A minibinder for the IclR-ED domain of KipR

KipR is a helix-turn-helix transcriptional regulator from Bacillus subtilis, and its IclR-ED domain is here the target of a 77-residue minibinder. All structures and effects described are computed rather than measured, and real binding may differ.

Target sequence: IRKIAKPVMEELCREVDEAVQLIMRDGNEAIYVEKIEGTQTVRLYTAIGRRSPLYAGACARSILSFLPREEIEAYIKQTELISIGSGTITDPEKLLQEIDASVQNGYTVSYSELENYTAAIGAPIFNHERQVAAGISIAGFEARFTEDRLPYLTEKVKDAALQISRKIGY

Starting binder: HDDDDEVIFYQDLVVVLGGNTIRQHIEFKASGQIRAELRKEGSDEPHIITFEVDDPEEAMRNIEPLAIKLAEIVLNQ

In silico complex, binder last:
């Protein structure tokens, strides 16, 4: 999936000039498996191989939100939702509400959920069985994710996710 | 005393300037002290810079120009 996704991630990065990340699930964690850097002088540092909980941040939630409902509910029931950044969702009912909104919209969004003053937008990548296989996201400093820019950014992330999904048989 | 120096938040970032890549770990303390650890790519030894600000949350919101200034300090040494 990384080789198929990389050209699409590079085009997305060229279009929005924010870091682009590919995330895969390992159990109850998300793993960052590929990253394309933008051209900004100051960039968020996210190492390849970094792990995060599935509930925190738009990147990881782009996988969690699109799992089968019973799996989502089981995950929330067995997981302590601890605060990591100032915006981390720590209320299970609010997390489910955010997941429901993400499913309806086709993308995830977060502000300050892993590191303060950061923002991310994510979208699911589906395989030929229509199961979420990975997530793609953009992330950067919150100040660059202005309200006027969000419709453009969400459209581009969703388009990239769909392109990759189609290339892997969706 | 120790509570005043507690880290209230941090930022991990990279500055790319003049062909140099500098990783930065910047800690913001309740006292207003900022402790920045900077690592130039290819170097084993970090540079530690500490200074104080009146409002650490405002400094965090303006992290980009701060990070550039810190990188310039390291690169001019």
């Amino acid at each position: 999936i990384r080789k198929i996704a990389k050209p699409v991630m590079e085009e997305l990065c060229r279009e929005v000039d924010e870091a682009v990340q590919l995330i895969m699930r390992d159990g109850n964690e998300a793993i960052y498996v590929e990253k394309i850097e933008g051209t900004q002088t100051v960039r968020l540092y996210t190492a390849i191989g970094r792990r995060s909980p599935l509930y925190a941040g738009a990147c990881a939630r782009s996988i969690l939100s699109f799992l089968p409902r019973e799996e989502i509910e089981a995950y929330i029931k067995q997981t302590e939702l601890i605060s990591i950044g100032s915006g981390t969702i720590t209320d299970p009912e609010k997390l489910l509400q955010e997941i429901d909104a993400s499913v309806q919209n086709g993308y995830t969004v977060s502000y300050s959920e892993l590191e303060n003053y950061t923002a991310a937008i994510g979208a699911p990548i589906f395989n030929h069985e229509r199961q979420v296989a990975a997530g793609i996201s953009i992330a950067g400093f919150e100040a660059r994710f202005t309200e006027d820019r969000l419709p453009y950014l969400t459209e581009k992330v969703k388009d990239a996710a769909l392109q990759i999904s189609r290339k892997i048989g969706y | 005393h120790d509570d005043d120096d507690e880290v209230i938040f941090y930022q991990d970032l990279v500055v790319v300037l003049g062909g140099n890549t500098i990783r930065q770990h910047i800690e913001f303390k309740a006292s207003g002290q900022i402790r920045a650890e900077l690592r130039k790519e290819g170097s084993d030894e970090p540079h530690i810079i500490t200074f104080e600000v009146d409002d650490p949350e405002e400094a965090m919101r303006n992290i980009e120009p701060l990070a550039i200034k810190l990188a310039e300090i390291v690169l001019n040494q």

The target's site includes a short strand, V42, R43 and L44, flanked by T41 and Y45. Nearby lie F141, on another strand, and a loop carrying E115, N116 and Y117. The binder's first strand pairs with the short strand: binder D12, V14 and V16 make backbone hydrogen bonds to target Y45, R43 and T41, respectively. Its first helix meets target Y117, and its second covers target V42 and F141.

Every replacement is in the binder. Each mutant is made from, and compared with, the baseline, meaning the best design so far.

The V16→D mutant's predicted affinity rises above that of the starting design. Valine at this first-strand position rests against target R43. Aspartate keeps the backbone bond to target T41 and forms a salt bridge with the arginine, suggesting that a polar partner suits this charged side chain better. The mutant becomes the baseline.

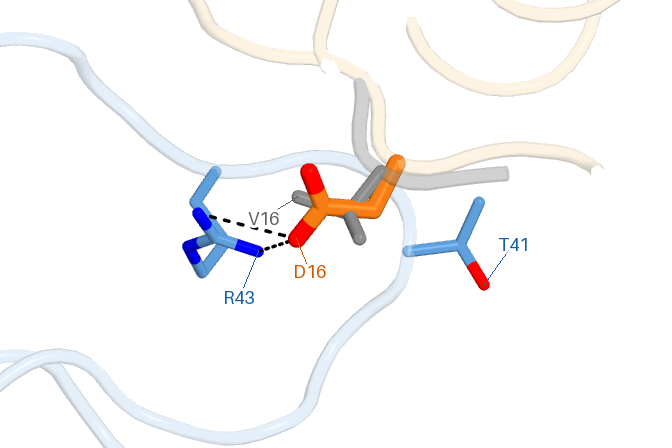
V16→D beside target T41 and R43, with the old side chain gray, the new one orange and target residues blue. Dashes in these pictures mark polar contacts in a single prediction; some don't hold up in repeat predictions, and the text doesn't count them.

F9→H appears, in the prediction, to impair binding. This first-strand side chain shifts from target N116 to Y117, while binder Y10 leaves target E115 and binder Q11 loses its hydrogen bond to the N116 backbone. A looser hold on that loop may be the cause, and F9 stays.

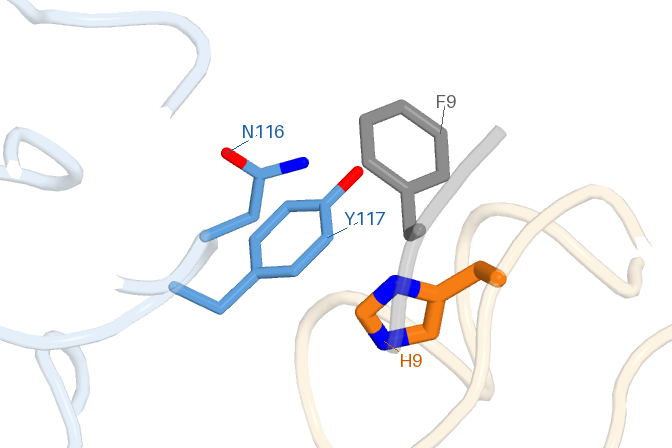
F9→H with target N116 and Y117.

For F9→Y, Y10→H and E64→Q together, the computed affinity is an improvement over the baseline. Y9 reaches both N116 and Y117 of the target, H10 only grazes E115, and Q64, in the second helix, still covers V42 and F141. Binder Q11 trades its hydrogen bond to target N116 for one to E115, and binder R23 gains one to target Y45, although the first helix loses some contact with Y117. No single replacement can be credited, and all three are kept.

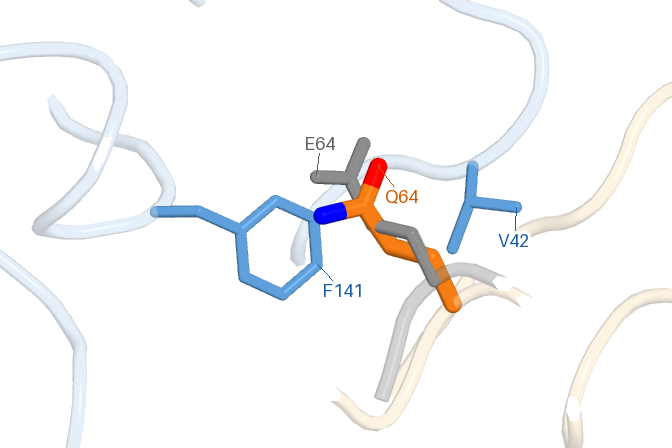
E64→Q with target V42 and F141.

With D16→N, predicted binding stays put. Asparagine preserves the backbone bond to target T41 and exchanges the salt bridge with R43 for a hydrogen bond. A neutral polar partner thus seems sufficient for the arginine. The baseline retains D16.

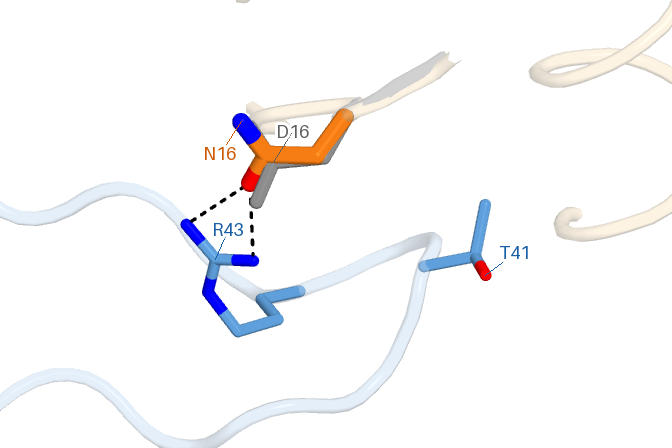
D16→N with target T41 and R43.

The expected effect of Q11→N, D12→H and I63→L is weaker binding. H12 removes a negative charge near target E115 and hydrogen-bonds to it, which looks favorable. However, the shorter N11 leaves E115 for the backbone of target N116, L63 in the second helix scarcely reaches target F141, and binder L13 parts from target V42. The lost nonpolar contact may outweigh the polar gains, and the set is dropped.

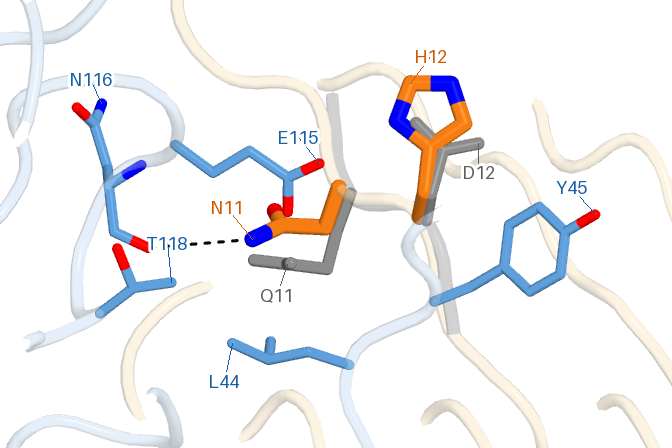
D12→H and Q11→N with target L44, Y45, E115 and N116.

The mutant carrying H10→Y, Q11→A, D16→V and I34→V is modelled to associate less readily than the baseline. Y10 lies against target E115 and bonds to the backbone of target L114, but A11 gives up the hydrogen bond to E115, and V16 the salt bridge with target R43. Position 34, in the third strand, has no lasting contact in either form. The polar losses are plausible causes, and nothing is kept.

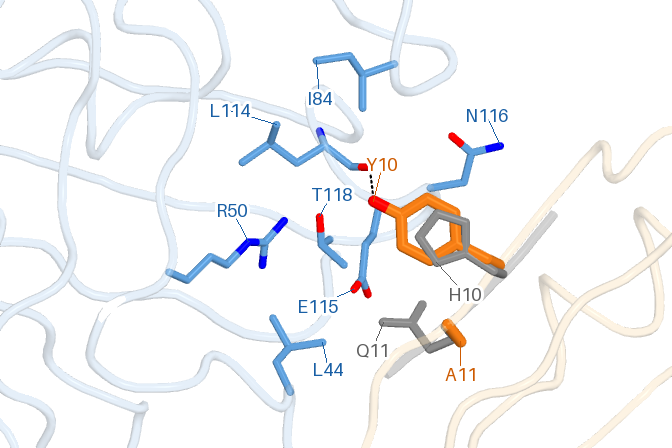
H10→Y and Q11→A among target residues including L44, L114, E115 and N116.

With Y9→E, V14→Q and D16→T, predicted affinity stays level with the baseline. E9 hydrogen-bonds to target N116 but lets go of Y117. Q14 exchanges valine's contact with target Y45 for hydrogen bonds to target E37, R43 and the L44 backbone, while T16 hydrogen-bonds to R43. These bonds may merely offset losses, including that between binder Q11 and target E115. The baseline stands.

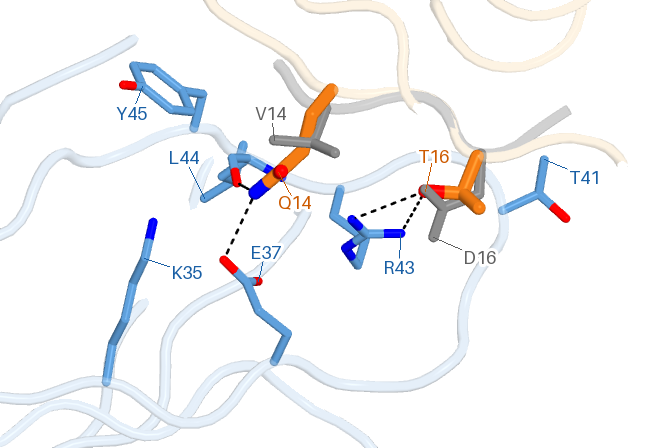
V14→Q and D16→T with target E37, T41, R43, L44 and Y45.

D16→V alone is predicted to impair binding. The backbone bond to target T41 survives, but the salt bridge with R43 disappears, and binder L13 loses touch with target F141. This reversal of the first replacement supports the inference that position 16 needs a polar group, and aspartate remains.

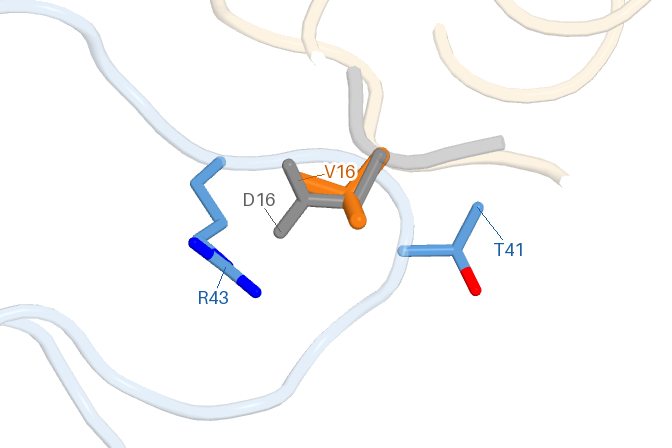
D16→V with target T41 and R43.

For Q11→G, D16→Y and R61→L, the computed affinity shows a steep decline. The binder cannot be placed reliably on the target, so its new contacts are unknown. The replacements remove side chains that engage target E115, R43 and Y117, respectively, and glycine may also destabilize the first strand. Their shares in the loss cannot be separated, and all are discarded.

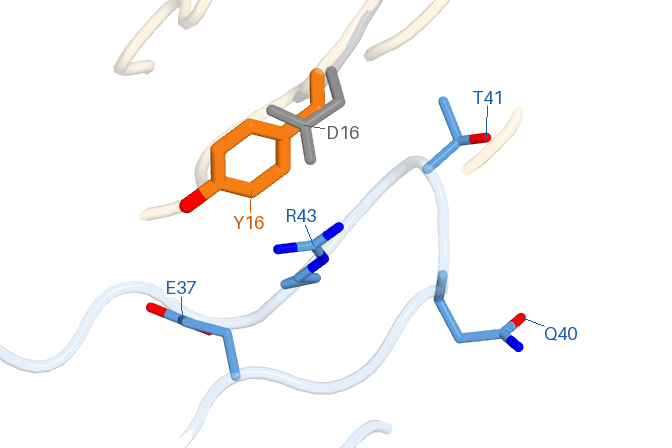
D16→Y with target E37, Q40, T41 and R43.

With Q11→I, D12→N, P56→Q and Q64→E, modelled binding holds steady. I11 trades a hydrogen bond to target E115 for close contact with L44 and E115, and N12 keeps the strand pairing while removing a charge near that glutamate. E64 covers target V42 and F141 as glutamine does, and position 56, in the first helix, stays clear of the target. The effects may be small or may cancel, and none of the replacements is adopted.

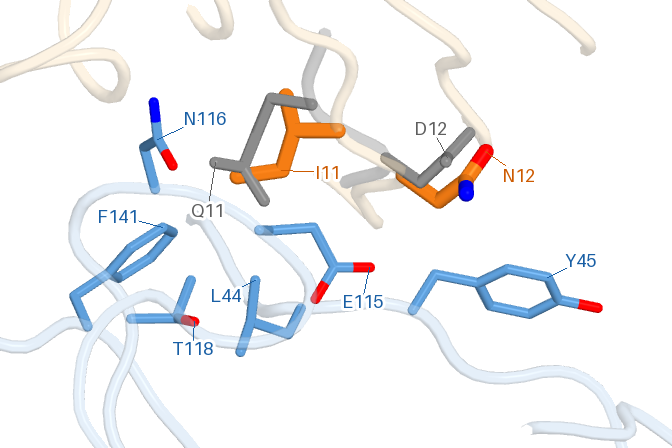
D12→N and Q11→I with target L44, Y45, E115 and F141.

The predicted effect of L13→Y is probably weaker binding. Leucine, midway along the first strand, sits against target V42 and F141. Tyrosine touches L44 as well, but binder Q11 loses its hydrogen bond to target E115 and binder Y9 leaves target Y117. The larger ring may unsettle its neighbors, and leucine is retained.

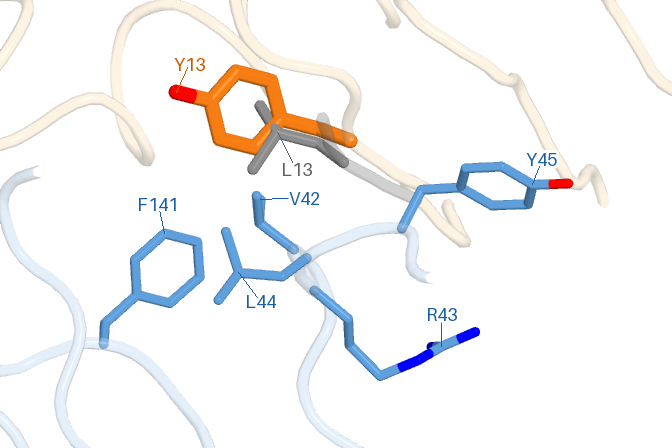
L13→Y with target V42, L44 and F141 among the surrounding residues.

The mutant with Y9→H, Q11→I, G18→R and D44→P is expected to associate more readily than the baseline. H9 gives up target Y117 and hydrogen-bonds to N116, while binder E57 and M60, in the first helix, engage Y117. I11 forgoes the bond to target E115 and, with binder L13, settles against target L44, plausibly extending the nonpolar interface. Binder loop positions 18 and 44 make no persistent contact. All four replacements carry forward, with the credit unresolved. Histidine at position 9 fares worse in the earlier single mutant, so its value may depend on context.

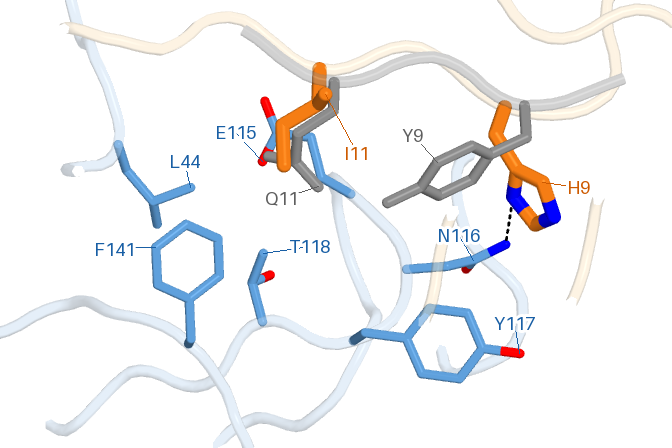
Q11→I and Y9→H with target L44, E115, N116 and Y117.

L13→W appears to impair computed binding. Leucine now touches target V42, L44 and F141, whereas tryptophan retains only V42. Hydrogen bonds to target N116 and Y117 are lost too. The indole seems too bulky for this space, and the replacement is rejected.

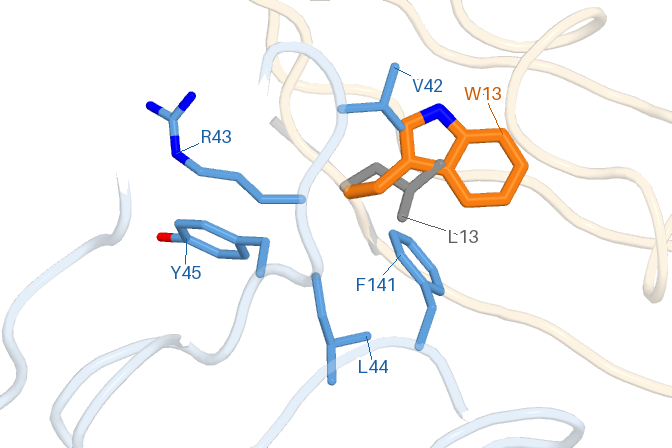
L13→W beside target V42 through Y45 and F141.

For L13→D, predicted affinity declines from the baseline. Aspartate likewise keeps target V42 but loses L44 and F141, and binder Q64 also parts from F141. A short, charged side chain is presumably a poor match for this hydrophobic patch, where burial would strip it of water. L13 stays.

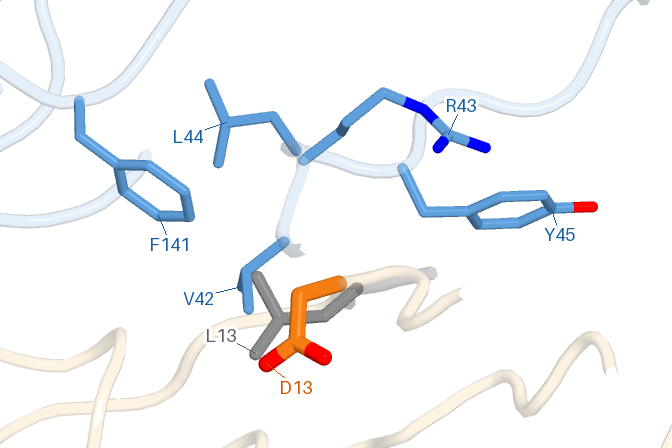
L13→D beside target V42 through Y45 and F141.

With Q64→E, expected binding stays where it is. Both side chains lie across target V42 and F141, and no other contact changes. Their shared shape seems to matter more than charge, which hints that E64→Q contributes little to the earlier combined gain. The baseline keeps Q64.

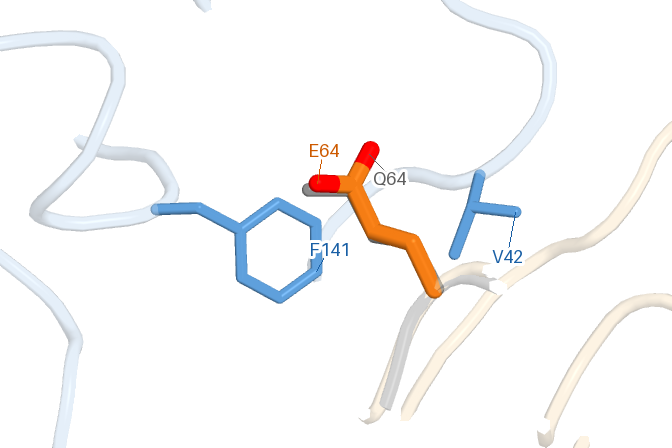
Q64→E with target V42 and F141.

The modelled effect of H9→M, L13→M and R23→L is that binding gets neither stronger nor weaker. M9 and L23, the latter in the second strand, stay against target N116 and Y45, respectively, without the former hydrogen bonds. M13 keeps target F141 and meets R43 in place of V42 and L44. Nonpolar contact apparently suffices in this combination, but the baseline is unchanged.

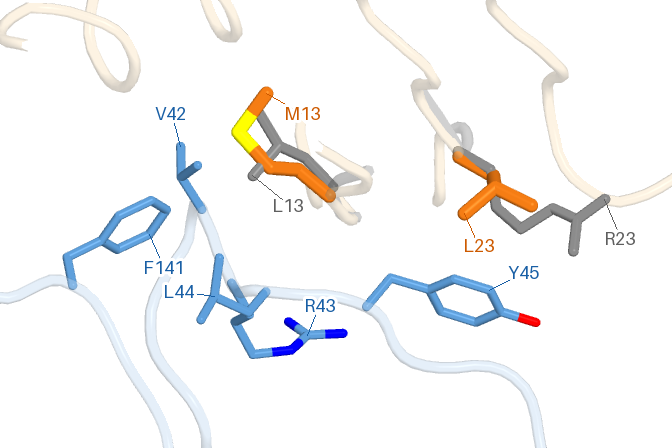
L13→M and R23→L beside target V42 through Y45 and F141.

The I8→N mutant is predicted to associate slightly more readily than the baseline. Isoleucine, early in the first strand, only brushes target N116, and asparagine has no stable contact. Binder E57 comes to rest against target Y117, but the contacts do not clearly explain the small gain. N8 joins the baseline.

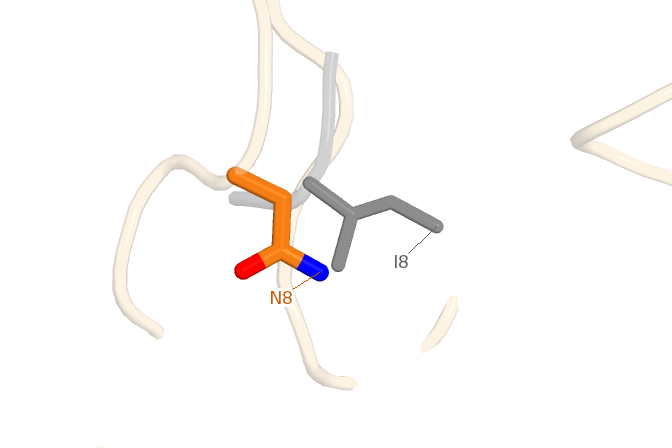
I8→N, with no target residue near enough to be drawn.

The E57→D mutant's computed affinity stays level with the baseline. Though shorter, aspartate at this first-helix position still touches target Y117 and hydrogen-bonds to it, so either carboxylate seems able to reach. E57 is retained.

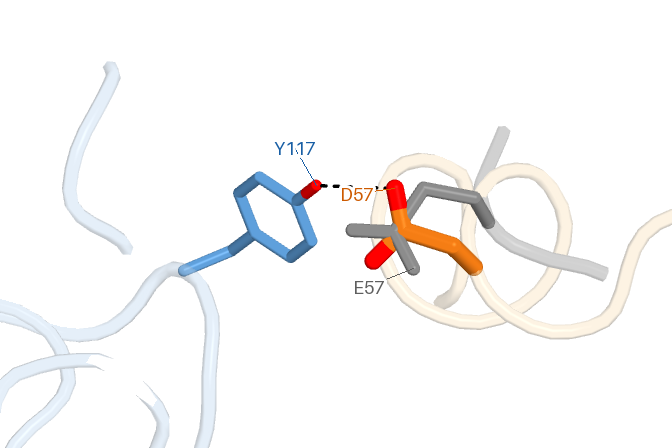
E57→D with target Y117.

The best design overall is therefore the baseline established by I8→N: HDDDDEVNHHIDLVVDLRGNTIRQHIEFKASGQIRAELRKEGSPEPHIITFEVDDPEEAMRNIQPLAIKLAEIVLNQ

Relative to the start it carries I8→N, F9→H, Y10→H, Q11→I, V16→D, G18→R, D44→P and E64→Q. Its predicted binding is far better, and its interface is modelled with confidence.

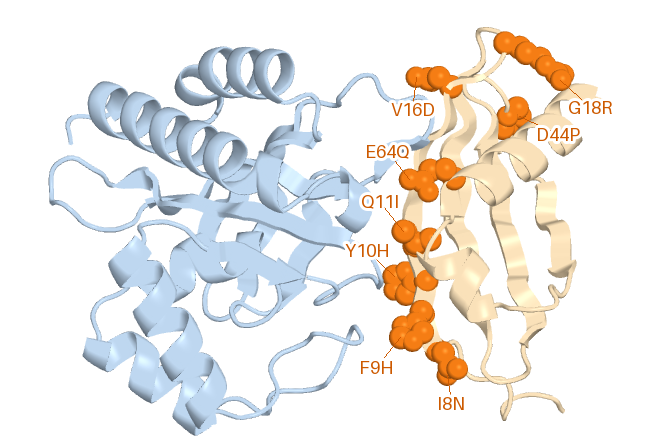
The whole final complex, with the target pale blue, the binder pale orange and side chains that differ from the start as orange spheres.

For this target, the predictions favor a binder strand whose positions 12, 14 and 16 pair with the backbone of target Y45, R43 and T41. Position 16 should offer R43 a polar partner: aspartate and asparagine serve about equally, threonine is tolerated in combination, and valine does worse. Position 13 suits a medium-sized hydrophobic side chain, leucine or perhaps methionine, facing the patch formed by target V42, L44 and F141. Isoleucine at 11, against target L44, and histidine at 9, bonded to target N116, belong to the favored arrangement, though their benefit appears only alongside other replacements.

The helices complete the interface. Binder positions 57, 60 and 61 gather around target Y117, with either acidic residue acceptable at 57, while 63, 64, 67 and 68 cover target F141 and V42, with glutamine or glutamate at 64. The predictions discourage aspartate, tryptophan and probably tyrosine at 13, and above all the combination of glycine at 11, tyrosine at 16 and leucine at 61, which alters separate parts of the interface at once.